The starting design was an 89-residue helical minibinder that lay against a bacterial DUF1971 domain-containing protein, with its fourth helix making most of the contacts and its third helix in support.

Target sequence: MVLPYCSTPIFDEVTLPAALRSEHHTKAGVWGVIRVIEGRLKLTYLDPASEVILTPERSGLVLPEQPHFVEPLGAMRMQVDFYDQQPSL

Starting design: SLKELLRIMKEFFKGKPKEFRKRIDVLERIFKERDPGQEKKFGEKFQEFLDFAVKKISVKAFLKFKNKVVEVYLDWLQSIPEERRARRQ

Predicted starting complex, target first:
Amino acid sequence: MVLPYCSTPIFDEVTLPAALRSEHHTKAGVWGVIRVIEGRLKLTYLDPASEVILTPERSGLVLPEQPHFVEPLGAMRMQVDFYDQQPSL
Amino acid sequence: SLKELLRIMKEFFKGKPKEFRKRIDVLERIFKERDPGQEKKFGEKFQEFLDFAVKKISVKAFLKFKNKVVEVYLDWLQSIPEERRARRQ
């Protein structure tokens, strides 16, 4: 099992940083797994355009340098786990 | 960088109740110790700080603080793999 090297703080719909709600990407060599603890979070990828609703049962994978952003769908809590290699989902 | 993060936190909470400074001092100690697992320890205490601050200051003040510091912290988290490789050189 591949383990993350670190994780973000836990964010909710109030504390989620503005930078994550607008288009951004991880640095080269960094994967992210967006994990929802409670509620729902919409993950939007830009190239190619697509979206997925994340829940406690469905995490979102972000590849190195992949443009994306997230939007809370009501009250929610979430965290991002960072990996320095491709994670095992 | 964590140094920049700590500087911003110290400035933001200058003159505030001393419990804020006590918590920032813990973070600074973790930064200065440079022990294995520093990143995890710092992350745990940083989360505790955010949880404390969101309950103790106005939403407007917390969002200003968050917008300034969390981007610096997220940038650092993504730099860890590159920084670890550089130390091995």
């Amino acid at each position: 099992m591949v383990l993350p090297y670190c994780s973000t703080p836990i964010f909710d719909e109030v504390t989620l940083p503005a930078a994550l709600r607008s288009e951004h990407h991880t640095k080269a060599g960094v994967w992210g797994v967006i994990r929802v603890i409670e509620g729902r979070l919409k993950l939007t990828y830009l190239d190619p355009a697509s979206e997925v609703i994340l829940t406690p049962e469905r995490s979102g994978l972000v590849l190195p340098e992949q443009p994306h952003f997230v939007e809370p769908l009501g009250a929610m809590r979430m965290q991002v786990d960072f990996y320095d290699q491709q994670p095992s989902l | 960088s964590l140094k920049e993060l700590l500087r911003i936190m110290k400035e933001f909470f200058k003159g505030k109740p001393k419990e804020f400074r006590k918590r920032i001092d813990v973070l600074e100690r973790i930064f200065k110790e440079r022990d294995p697992g520093q990143e995890k320890k710092f992350g745990e205490k940083f989360q505790e700080f955010l949880d404390f601050a969101v309950k103790k200051i106005s939403v407007k003040a917390f969002l200003k603080f968050k917008n300034k510091v969390v981007e610096v912290y997220l940038d650092w988290l993504q730099s860890i793999p590159e920084e670890r490789r550089a130390r091995r050189q």

Binder helix 3 covered target P9. Helix 4 ran from the target's loop residues V14 and T15, past T8 and L20, to strand residues Y5, C6 and F82 and the nearby K27. All structures and outcomes were computed rather than measured, so every effect on binding should be read as a prediction.

The first candidate, L74G, was predicted to bind far more weakly than the starting design, which remained the running best. Binder L74 had reached from helix 4 to target T8 and L20, and with glycine the binder could not be placed reliably. Glycine has no side chain to bury and tends to loosen helices, so either effect could have been responsible.

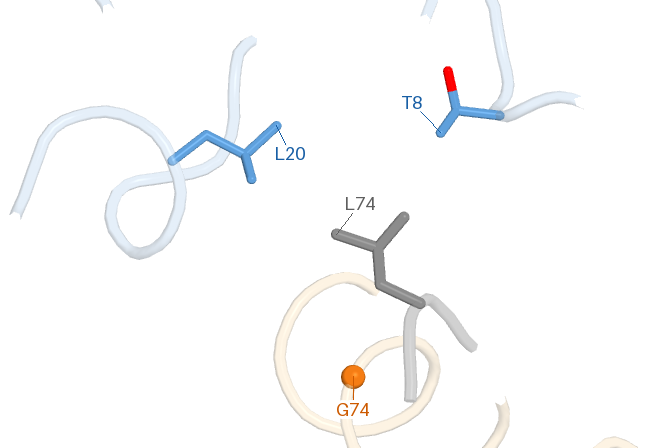
L74G laid onto the earlier pose, with the old side chain in gray, the new residue in orange, and target T8 and L20 in blue. Throughout, dashed lines are the polar contacts of just the one model drawn; the text counts only contacts that most of the models share.

In the calculation, Q78Y appeared to compromise binding. The helix 4 glutamine had rested against target T26, K27 and F82 while hydrogen-bonding to the K27 backbone. The variant's placement was uncertain, but a rigid aromatic ring was probably ill suited to reproducing the amide's combination of packing and polar contact.

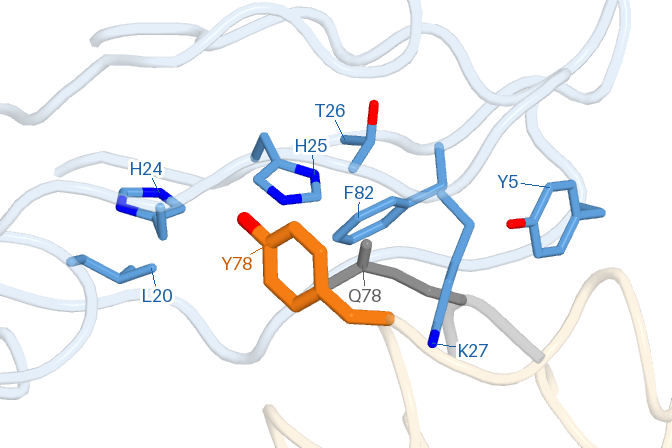
Q78Y among target residues including T26, K27 and F82.

L77Y seemed to diminish predicted affinity sharply. Binder L77 had nestled among target C6, T8 and F82, its backbone hydrogen-bonded to target Y5. No dependable arrangement emerged with tyrosine, suggesting that the site had room for leucine but not for a longer, hydroxyl-tipped ring.

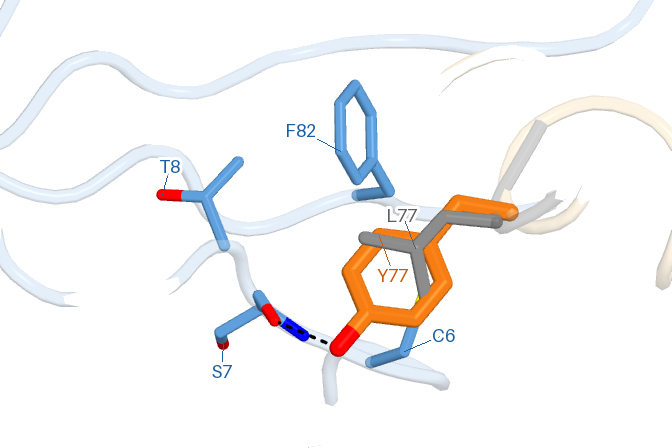
L77Y with target C6, S7, T8 and F82.

Computed affinity after D75Q+Q78S stood far below that of the running best. Binder D75 had formed a salt bridge with target K27, whose backbone was held by binder Q78. Removing the charge and shortening the glutamine plausibly loosened both holds, although the complex was too uncertain to show this, and neither swap could be blamed alone.

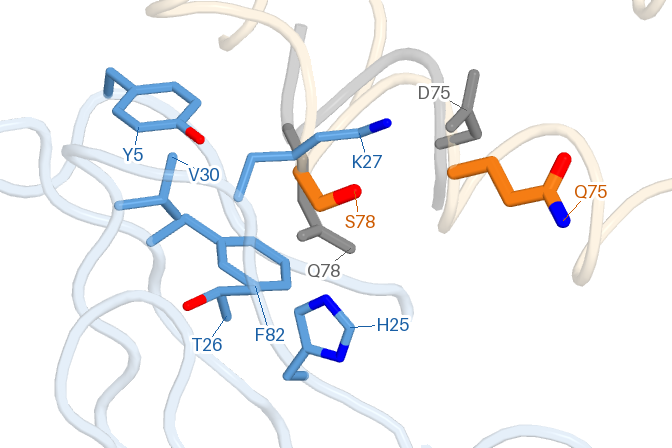
D75Q+Q78S near target T26, K27 and F82.

According to the model, K16Y probably did not alter affinity for the target. This binder loop position made no lasting target contact as either lysine or tyrosine. The swap was not kept.

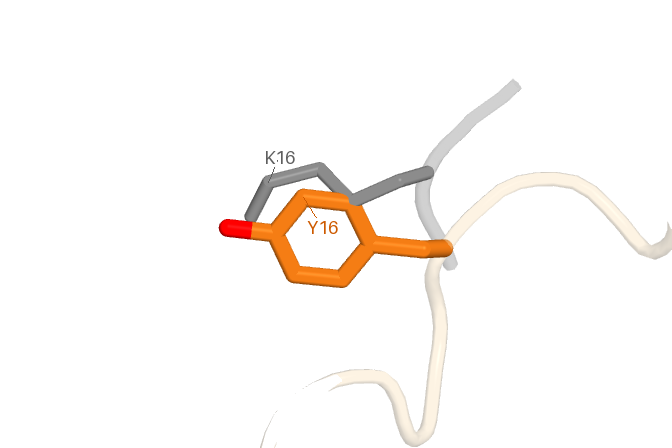
K16Y, with no target residue close enough to be drawn.

Against the running best, F46Y+I80V came out much weaker in prediction. Binder F46, on helix 3, had touched target P9, while I80, on helix 4, had met target Y5 and C6. The candidate found no convincing position on the target. A hydroxyl added to a nonpolar contact, or valine's shorter reach, might have explained this.

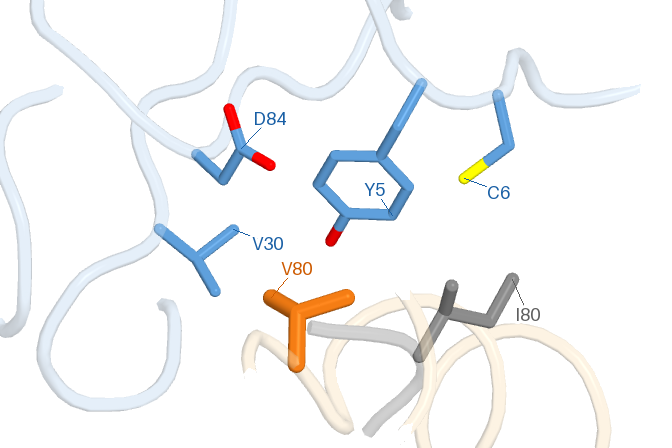
I80V with target Y5, C6, V30 and D84.

As modelled, L50K+Q78A appeared to compromise binding severely. Binder L50 had helped cover target P9, where a charged lysine would be costly to bury, and alanine lacked the amide that had reached the backbone of target K27. Both explanations remained inferences, since the swaps came together and the binding mode was unresolved.

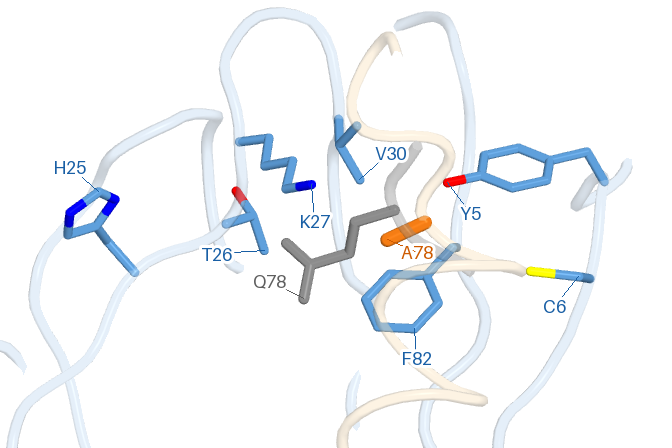
Q78A laid onto the earlier pose, near target T26, K27 and F82.

S79M seemed to reduce expected affinity greatly. The helix 4 serine had hydrogen-bonded to target K27, and the methionine variant had no well-defined fit. A larger nonpolar side chain may have been unwelcome beside that lysine, though the original contact hardly explained so large a drop.

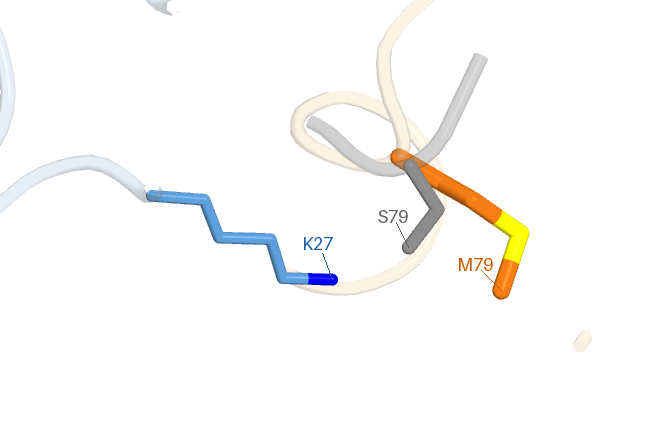
S79M beside target K27.

Predicted affinity after K66N stood far above that of the running best. The helix 4 lysine had lain against target T15 and hydrogen-bonded to the backbone of target V14, T15 and L16. Asparagine kept only the T15 backbone bond, but neighboring binder N67 gained a bond to the backbone of target A18. The shorter, neutral residue may have let the helix settle more comfortably against the loop, despite making fewer contacts itself. This candidate became the running best.

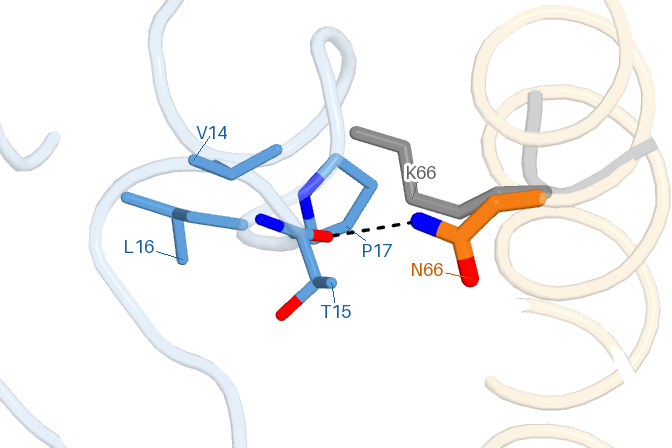
K66N with target V14, T15, L16 and P17.

By the model's estimate, V54Y+W76Y probably boosted affinity for the target. On helix 3, valine had made no persistent target contact, whereas Y54 reached target V14 and T15. Binder position 76 had no steady partner on the target before or after. The wider cover of the loop was an attractive explanation, but Y54 was never tested alone. Both swaps were carried forward.

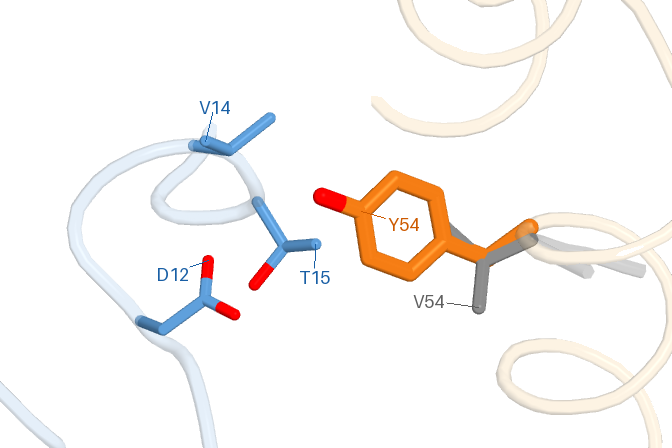
V54Y with target D12, V14 and T15.

Compared with the running best, I80K was computed to bind far more weakly. Isoleucine had leaned on target Y5, and lysine found no stable contact in its place. Binder S79 also lost its hydrogen bond to target K27, although binder L74 gained contact with target F82. The Y5 ring apparently preferred a substantial nonpolar neighbor, a reading also consistent with the earlier candidate containing I80V.

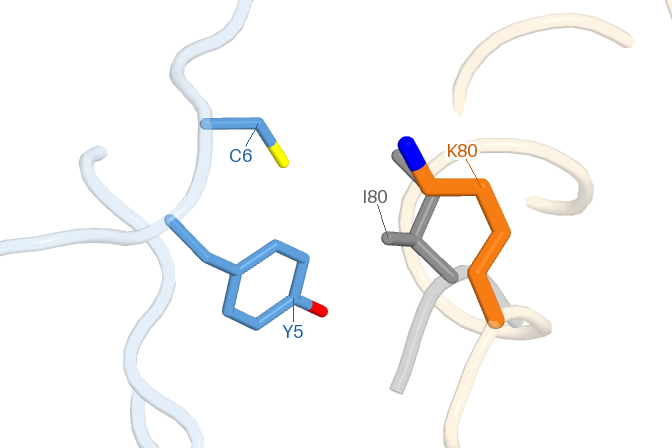
I80K with target Y5 and C6.

In the prediction, K22E+K40E+N67D appeared to be neutral. Binder positions 22 and 40, on helices 2 and 3, did not engage the target with either charge. D67 preserved the hydrogen bond to the backbone of target A18 and also pressed against that residue, without evident net benefit. None of these swaps was retained.

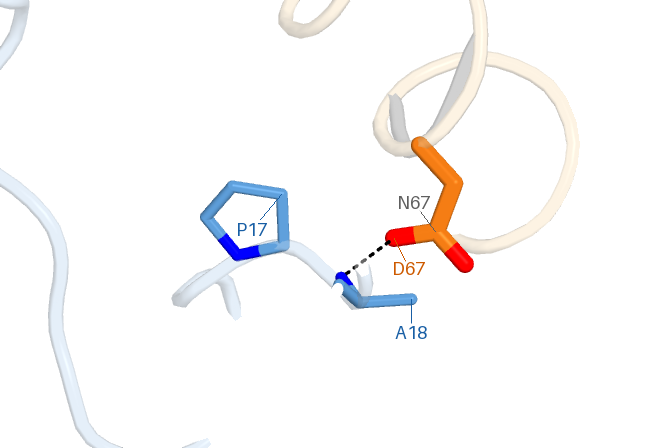
N67D with target P17 and A18.

F31E+V69A+V70M seemed to enhance modelled affinity. Binder V70 had contacted target F11 and P17, and methionine kept those partners while extending to target P9. Binder positions 31 and 69 remained outside the interface, and binder Y54 lost touch with target V14. A longer, flexible side chain plausibly filled the nonpolar patch better, though the other swaps could have acted through the binder's fold. All three entered the running best.

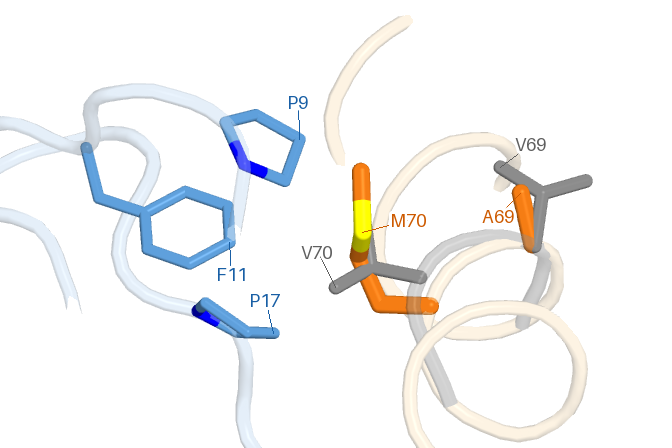
V69A+V70M with target P9, F11 and P17.

Expected affinity after M70W+Y73F+Q78R fell far below that of the running best. W70 kept methionine's partners, but F73 lost tyrosine's contact with target P9. R78 lay against target H24, T26 and F82, and its hydrogen bond to target K27 ran from backbone to backbone. The binder shifted: its L74 reached target F82, but its F46 and L50 left target P9, and its Q47 lost the bond to the backbone of target I10. Added bulk on helix 4 may have levered helix 3 away, though no single swap could be identified as the cause.

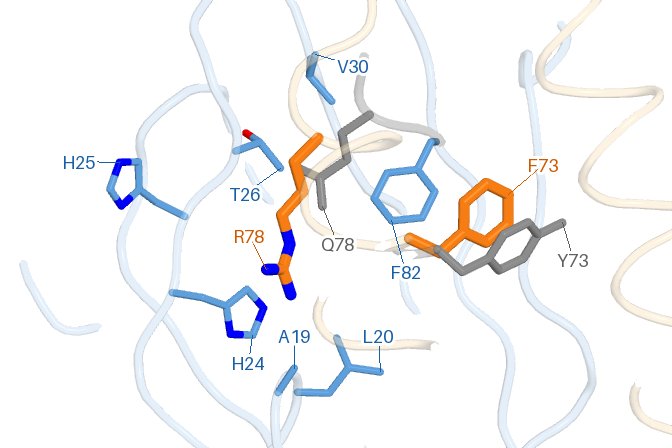
Y73F+Q78R with target residues including H24, T26 and F82.

M70L, by the model's account, probably left affinity about the same. Leucine met target P9, F11 and P17 just as methionine had, suggesting that either aliphatic side chain could span the patch. Binder Y54 regained target V14 and binder I80 regained target C6, yet these contacts brought no clear advantage, and M70 stayed.

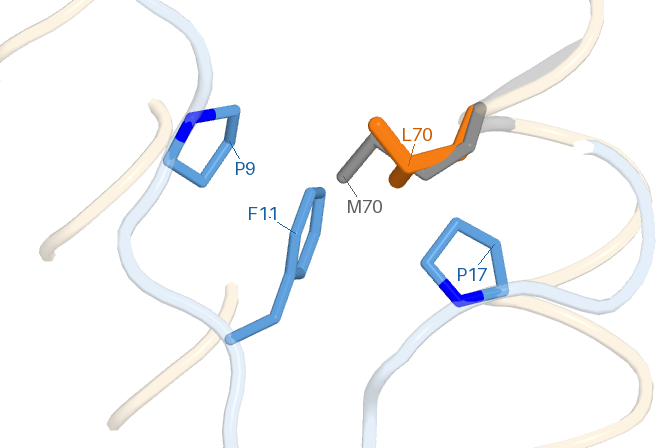
M70L with target P9, F11 and P17.

Set against the running best, F62Q+N66Y+P81F was predicted to be much weaker. Q62 gave up phenylalanine's contact with target T15, and Y66 exchanged the T15 backbone hydrogen bond for packing against target F11 and T15. F81 added target G29 and V30 to proline's partners, Y5 and D84, while binder Y54 gained a hydrogen bond to target D12. The losses around T15 may have outweighed these additions, but the swaps were not examined separately.

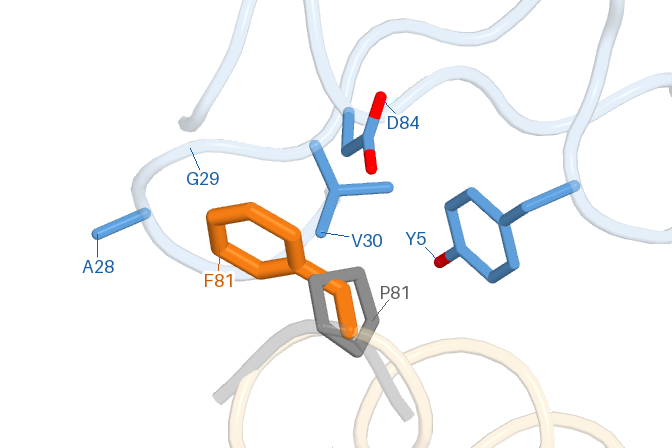
P81F with target Y5, A28, G29, V30 and D84.

The best design overall carried F31E+V54Y+K66N+V69A+V70M+W76Y. It was predicted to bind far better than the starting design, with a confidently modelled interface.

Final design: SLKELLRIMKEFFKGKPKEFRKRIDVLERIEKERDPGQEKKFGEKFQEFLDFAYKKISVKAFLKFNNKAMEVYLDYLQSIPEERRARRQ

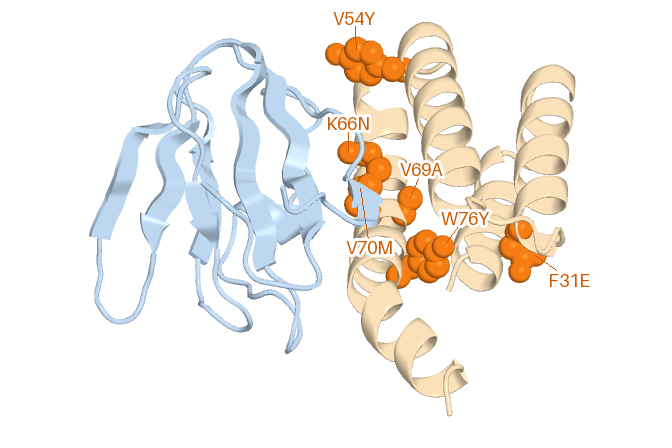
The final complex, with the target in pale blue, the binder in pale orange, and side chains that differ from the start as orange spheres.

The predictions favored a binder that covered the target's nonpolar surface with side chains of fitting size. Binder F46, L50 and Y73 surrounded target P9, and methionine or leucine at binder position 70 linked that patch to target F11 and P17. Farther along helix 4, L74 covered target T8 and L20, L77 fitted among target C6, T8 and F82, and I80 and P81 met target Y5. At the other end, binder F62 and L63 lay on the target's V14–T15 loop, joined by Y54, whose benefit was seen only together with W76Y.

The favored polar contacts were mostly amides directed at the target's backbone: binder Q47 to I10, N66 to T15, N67 to A18 and Q78 to K27. Asparagine at 66 gave the clearest isolated gain, aspartate was tolerated at 67, and binder D75 supplied a counter-charge for target K27. The predictions argued against glycine at binder position 74, tyrosine at 77 or 78, methionine at 79 and lysine at 80. Less directly, they disfavored combinations that shortened binder Q78, brought more polar groups to positions 46 or 50, or added bulk at the expense of existing contacts with target P9 and T15.